Biochemist: The target is 4-carboxymuconolactone decarboxylase: MTEDERYAAGLEVRRAVLGDKHVNRSLDNRTALTDEFQNLITRYAWGEIWTRPGLPRHTRSLLTIAMMVSLNRSEELALHLRAAKNNGVTRDEIKEVLMQTAIYAGVPAANSAFHLAQKVFDEMDADTGA

The starting nanobody, numbered sequentially along its chain, is: DVQLVESGGGVVQPGGSLRLSCVASGYTFSILLIGWYRQAPGKEREKVAHIDITGYINYADSAKGRFTISRDESKNTVYLQMNSLRPEDTAAYYCRAIVLRRPSLYWGQGTLVTVSS

Predicted structure:
């Protein structure tokens, strides 16, 4: 796989996982400072890891949510909570992941994650209900 | 090195058409994204349209239905067909590319489009 083939595969998966609006905004907002880093992310996070057949996107989405909780990455957690439906992840499955993190990442981190998830879900419901 | 050269700008009456061209040269890596941005006097530069390495095309809302981006890989050229032009389309139009090299982000020098009666 050439580097441009890896980029193309990564961009396609990134659109499928995070949505076209998110990807288009990322492409539009590239600067001399950030562009090479974003190209790295597209090639290796999306093109190399998210394309691996060993786990489906559904499972990879659940793992990513758990890691964002465990690392206290609230902005990235909110992004992946919004994206979860694109990967076939249900809100009940998100609840199960957050319950798991209470044990292995700690109750305070899980409590914060439940509050954030409620906020994100409420925002998503308001957007579709308006 | 990578160079983007725009052409096809000019003065046109409202309702008219123009076709912009951007010829990309001097690269040994694939173009990851190429497209058009514009900047009207006193305004911020804004996206018009772009096409990525997968063939996905994205248009700004202001361009949908009137402008068409296309690419001729055999000529290393991207086009913007602009129909039903309006005075608010008056701007400098810039070609922008993301390529797989360092530096990775390139701009053309721009071509001026003026829509006036």

Structural biologist: All the structures and changes in binding here are computed, not measured.

Biochemist: The first mutant changes the binder's CDR3, with tyrosine in place of Leu100, glycine in place of Ser104 and methionine in place of Leu105. How does it fare?

Structural biologist: It ranks lower than the start, which remains the incumbent. Originally, Leu100 rests against the target's Glu3, Asp4 and Arg43, Ser104 hydrogen-bonds to Asp35, and Leu105 touches Thr31. The mutant cannot be placed reliably, so its contacts are unknown.

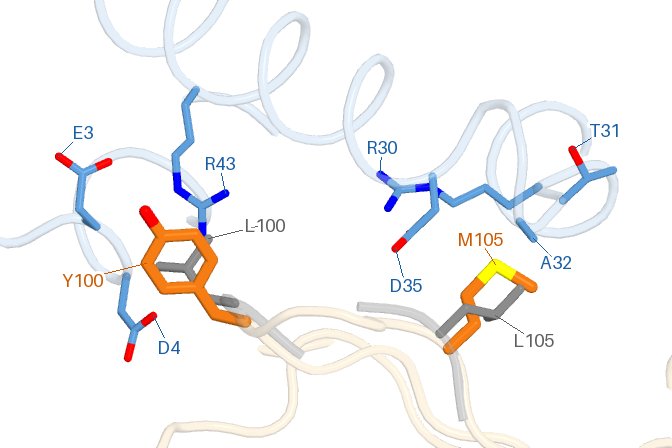
Tyr100 and Met105 near the target's Asp4, Arg43 and Thr31, with old side chains gray, new ones orange and target residues blue. Dashes in these pictures mark polar contacts in a single prediction; the text counts only contacts that most of the models share.

Biochemist: What about glutamate in place of Leu32 and arginine in place of Leu33, in CDR1, with glutamine in place of Ser104?

Structural biologist: Predicted binding is far worse, with no dependable pose. The leucines lie against the target's Tyr7 and Leu27, so charged replacements may suit those nonpolar surfaces poorly, though Gln104 could contribute.

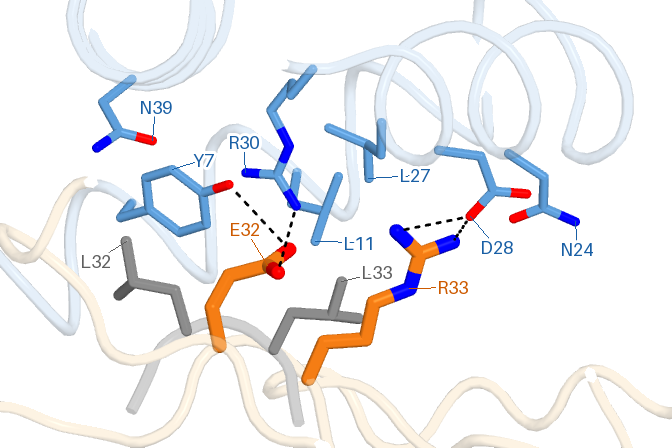
Glu32 and Arg33 with the target's Tyr7, Leu27 and Asp28.

Biochemist: And aspartate in place of Phe29, tyrosine in place of Leu33 and, in CDR2, aspartate in place of Asn58?

Structural biologist: This ranks higher and becomes the incumbent. Tyr33 keeps the contact with the target's Leu27 and adds a hydrogen bond to Asp28, a plausible benefit of a ring bearing a hydroxyl. Asp58 preserves the hydrogen bond to the target's Asn24. Both new aspartates approach like charges, Asp29 near the target's Asp4 and Asp58 near Asp28, so the gain may come despite them.

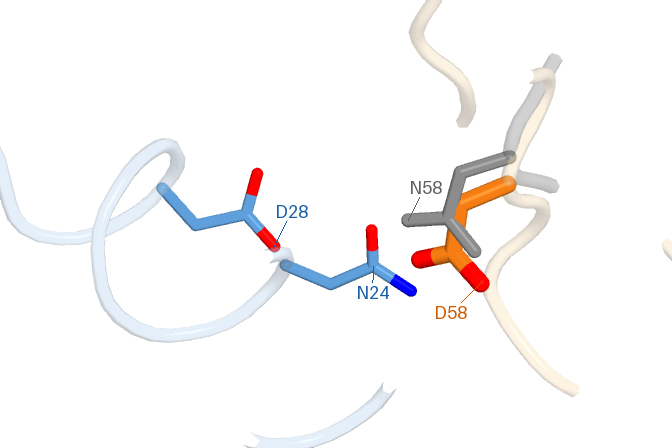
Aspartate in place of Asn58, with the target's Asn24 and Asp28.

Biochemist: Next comes threonine in place of Ile57, in CDR2, with glycine in place of Ser104.

Structural biologist: The pair is predicted to improve binding and is carried forward. Neither residue at 57 holds a steady contact, and Gly104 gives up the hydrogen bond to the target's Asp35. However, the binder's Arg96 gains one to the backbone of Asp28, Leu100 reaches Asn39, and Leu105 reaches Arg30. Glycine may let CDR3 settle differently, though its effect isn't isolated.

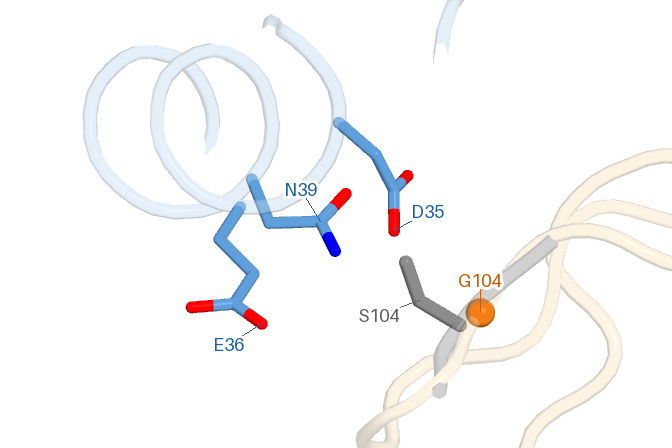
Glycine in place of Ser104, with the target's Asp35, Glu36 and Asn39.

Biochemist: How about isoleucine in place of both Leu32 and Leu100, and phenylalanine in place of Leu105?

Structural biologist: That is predicted to impair binding, so the incumbent stays. Ile32 still meets the target's Tyr7. Ile100 trades Glu3, Asp4 and Asn39 for Tyr7 while keeping Arg43, and Phe105 retains only Arg30. The binder's Arg101 gains a salt bridge to Asp4, but Arg96 loses backbone hydrogen bonds and His50 its bond to Asp28. Side-chain shape seems to matter in CDR3, even among hydrophobic residues.

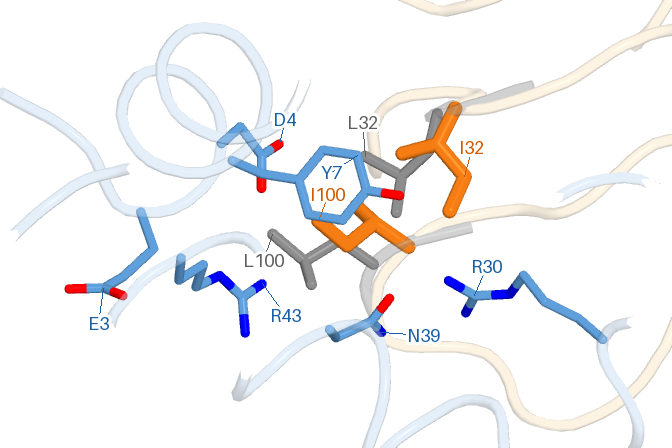
Ile100 and Ile32 with the target's Asp4, Tyr7 and Arg43.

Biochemist: Suppose we have valine in place of Leu32, serine in place of Thr54 and phenylalanine in place of Tyr56.

Structural biologist: The mutant ranks below the incumbent. Val32 keeps the contact with the target's Tyr7. In CDR2, Thr54 nestles against Ala8, Leu11 and Glu12, whereas serine, a methyl group smaller, only grazes Ala8. Phe56 still lies against Arg15 and Asp20 but lacks the hydroxyl that bonds to Asp20. Either loss could matter.

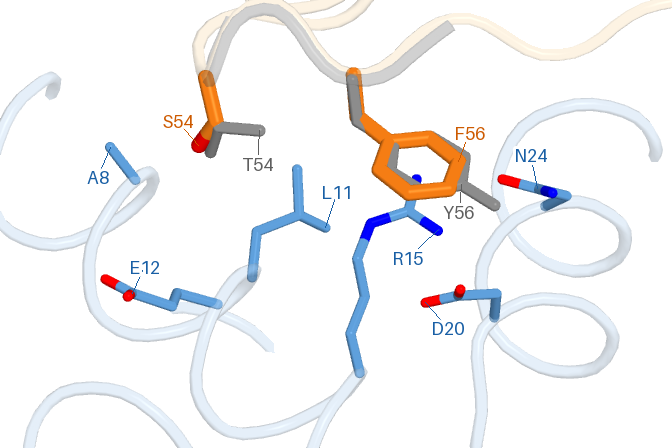
Phe56 and Ser54 with the target's Ala8, Leu11, Arg15 and Asp20.

Biochemist: What happens with threonine in place of Ile53, in CDR2, and isoleucine in place of Arg102, in CDR3?

Structural biologist: It is predicted to bind far worse. Thr53 loses isoleucine's hold on the target's Tyr7 and Ala8, and neighboring CDR2 contacts fall away. Ile102 still touches the target's Glu36 but, being uncharged, cannot form arginine's salt bridge, which may account for part of the drop.

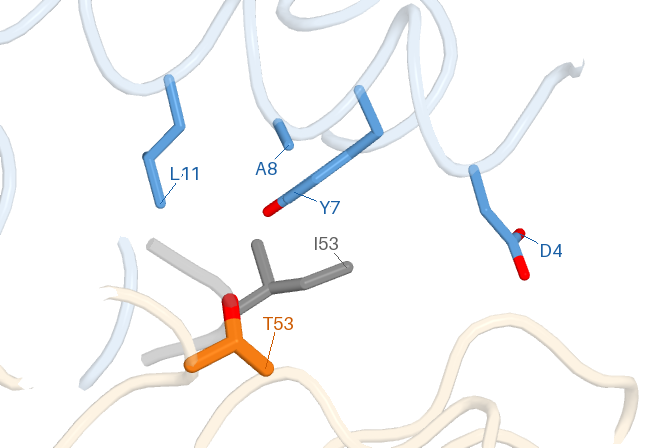
Threonine in place of Ile53, with the target's Tyr7 and Ala8.

Biochemist: Then methionine in place of Arg101, glutamine in place of Gly104 and aspartate in place of Leu105?

Structural biologist: These are predicted to be very harmful, and no trustworthy pose emerges. Arg101 and Gly104 only brush the target's Asp35, while Leu105 lies across Arg30, Thr31 and Asp35. Removing a positive charge and adding a negative one near Asp35 could be unfavorable.

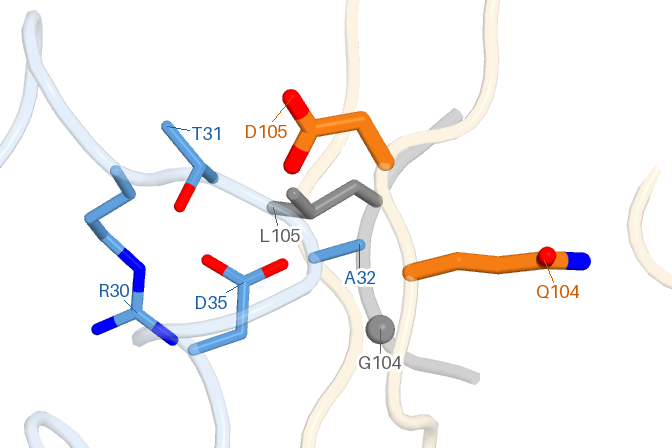
Asp105 and Gln104 with the target's Arg30, Thr31 and Asp35.

Biochemist: In CDR2, what of glutamine in place of His50 and glutamate in place of Tyr56?

Structural biologist: The ranking falls sharply, and the binder's placement is uncertain. In the incumbent, His50 touches the target's Asn24 and hydrogen-bonds to Asp28. Glutamate at 56 would remove the ring lying against Arg15 and bring a negative charge near Asp20, either of which might hurt.

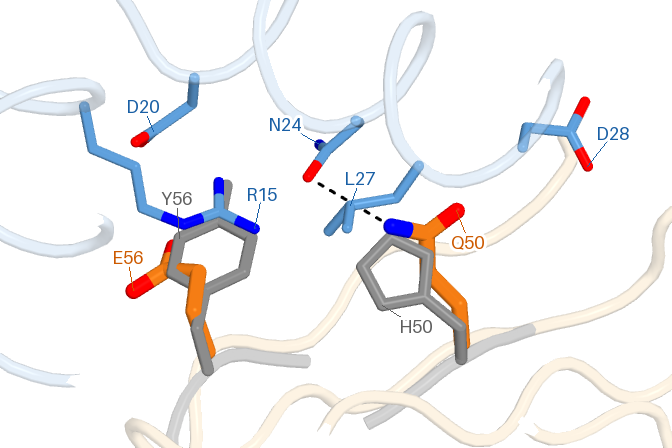
Gln50 and Glu56 with the target's Arg15, Asp20, Asn24 and Asp28.

Biochemist: And tyrosine in place of Leu100 with valine in place of Leu105?

Structural biologist: This ranks far lower, without a credible pose. Tyrosine may be too bulky beside the target's Asp4, Asn39 and Arg43, or valine too short to span Arg30, Thr31 and Asp35. Both mutants with Tyr100 also change 105, so the effects can't be separated.

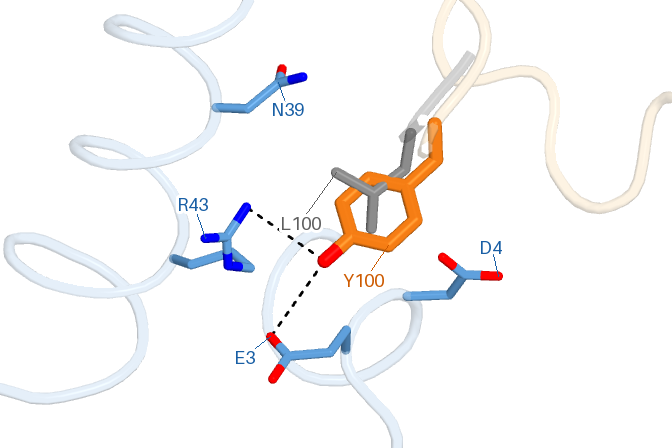
Tyrosine in place of Leu100, with the target's Glu3, Asp4, Asn39 and Arg43.

Biochemist: Now isoleucine in place of Leu32, glutamate in place of Asp52 and aspartate in place of Ile53.

Structural biologist: Together they are predicted to be helpful, giving a new incumbent. Ile32 keeps the target's Tyr7, and Glu52 keeps the salt bridge to Arg15 while leaving Leu11. Asp53 makes no lasting contact, Thr54 loses Ala8 and Leu11, and His50 loses its bond to Asp28. But Tyr56 now hydrogen-bonds to Arg15 and Asn24, and leans against Asn24, which may outweigh those losses. Ile53's contacts therefore look dispensable, casting more suspicion on Ile102 in the Thr53 mutant.

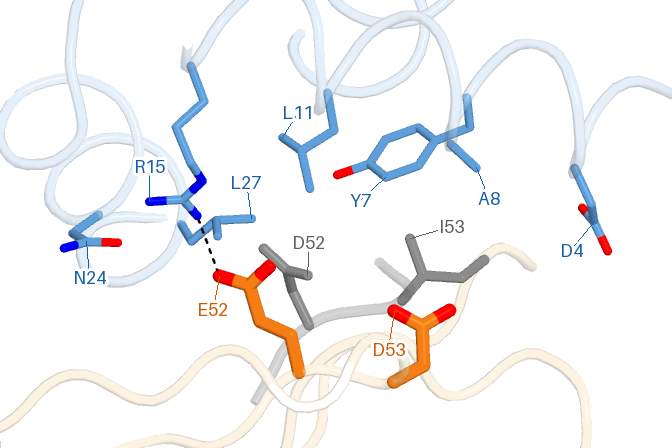
Glu52 and Asp53 with the target's Tyr7, Leu11, Arg15 and Asn24.

Biochemist: What about alanine in place of Asp58, threonine in place of Arg102 and lysine in place of Leu105?

Structural biologist: Binding is predicted to be far worse, and no pose is convincing. Alanine cannot make the side-chain hydrogen bond to the target's Asn24, threonine cannot form a salt bridge with Glu36, and lysine puts a positive charge near Arg30. Any of these could contribute.

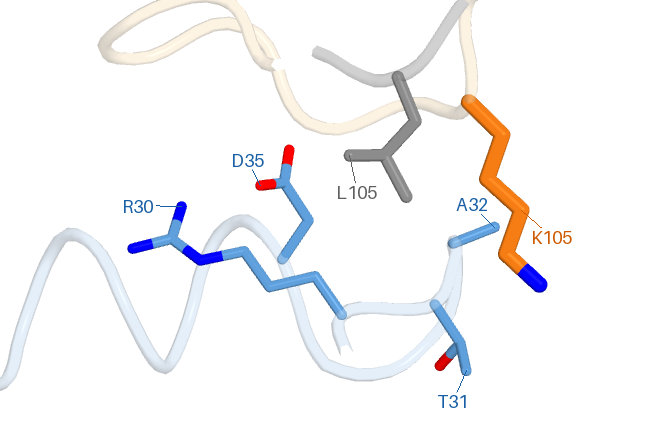
Lysine in place of Leu105, overlaid on the incumbent's pose, with the target's Arg30, Thr31 and Asp35.

Biochemist: How does asparagine in place of Arg102 do, with threonine in place of Gly104?

Structural biologist: It ranks lower. Thr104 touches and hydrogen-bonds to the target's Asp35, but Asn102 scarcely reaches Glu36, and the binder's Arg96 loses its bond to the backbone of Asp28. That bond appeared when Gly104 came in, hinting that glycine helps the loop sit well. The new bond apparently cannot make up for it and the salt bridge.

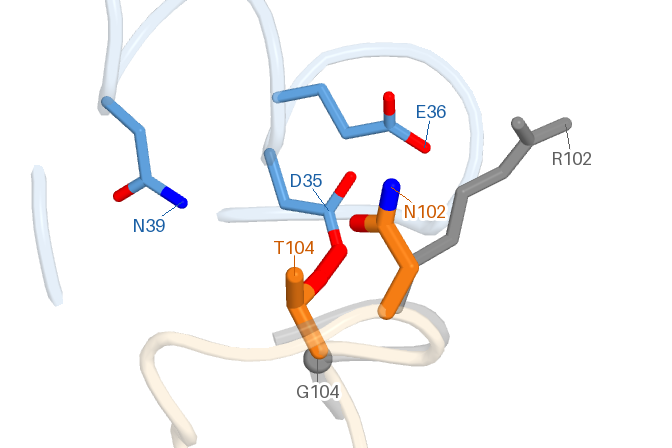
Thr104 and Asn102 with the target's Asp35 and Glu36.

Biochemist: Take valine in place of Asp58, leucine in place of Ile98 and aspartate in place of Gly104.

Structural biologist: The prediction is a severe impairment, with the pose unresolved. Valine forfeits the hydrogen bond to the target's Asn24, and Asp104 could repel Asp35. Ile98, in CDR3, fits against Leu27 and Arg30, where leucine's different branching might fit less well.

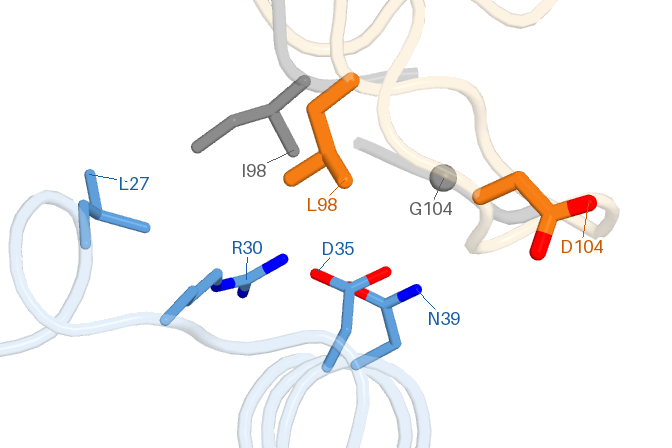
Leu98 and Asp104 with the target's Leu27, Arg30 and Asp35.

Biochemist: And asparagine in place of Tyr56, leucine in place of Ile98 and aspartate in place of Arg102?

Structural biologist: That mutant ranks far below the incumbent and has no reliable pose. Asparagine is probably too small to cover the target's Arg15, Asp20 and Asn24, while Asp102 would face Glu36 with a like charge. Leu98's share remains unclear.

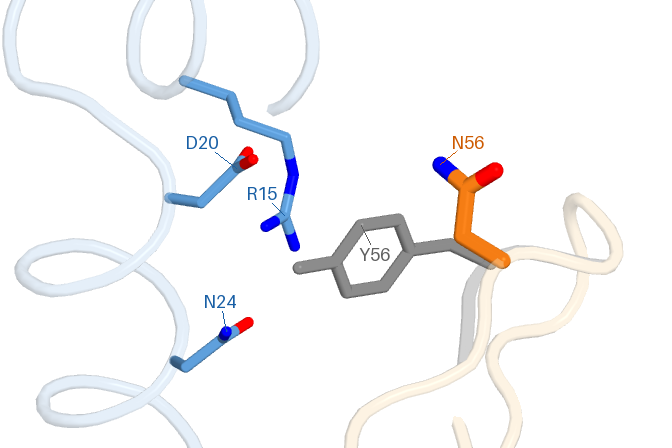
Asparagine in place of Tyr56, overlaid on the incumbent's pose, with the target's Arg15, Asp20 and Asn24.

Biochemist: Which design is best overall?

Structural biologist: The one carrying Asp29, Ile32, Tyr33, Glu52, Asp53, Thr57, Asp58 and Gly104. It ranks far higher than the start, and its interface is predicted with confidence.

Its sequence is: DVQLVESGGGVVQPGGSLRLSCVASGYTDSIIYIGWYRQAPGKEREKVAHIEDTGYTDYADSAKGRFTISRDESKNTVYLQMNSLRPEDTAAYYCRAIVLRRPGLYWGQGTLVTVSS

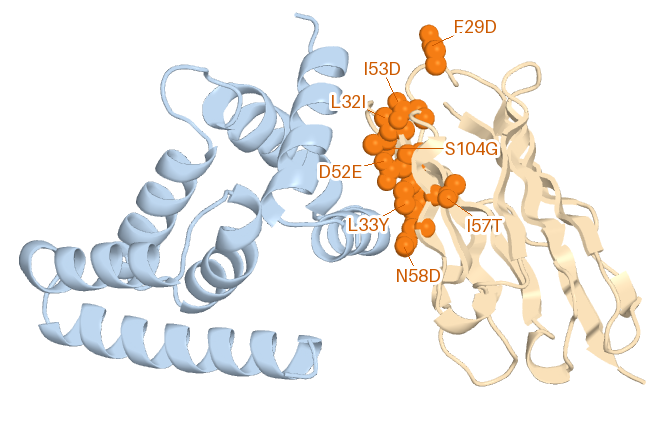
The final complex, target pale blue and binder pale orange, with side chains that differ from the start as orange spheres.

Biochemist: So what does this target want from a binder?

Structural biologist: The predictions favor complementary charges: framework Lys47 against the target's Asp28, Arg102 against Glu36, and an acid at 52 against Arg15. They favor tyrosine at 33 for Leu27 and Asp28, tyrosine at 56 for Arg15, Asp20 and Asn24, and a hydrogen-bonding residue at 58 for Asn24. Arg96 holds the target's backbone at Leu27, Asp28 and Arg30, apparently helped by glycine at 104. Aliphatic side chains supply the rest, with Ile32 and Leu100 against Tyr7, Ile98 against Leu27, and Leu105 across Arg30, Thr31 and Asp35.

They disfavor charges at 32, 33 or 105, losing Arg102's charge or Tyr56's ring and hydroxyl, and reshaping Ile98, Leu100 or Leu105. Since substitutions always come in groups, each of these preferences is an inference.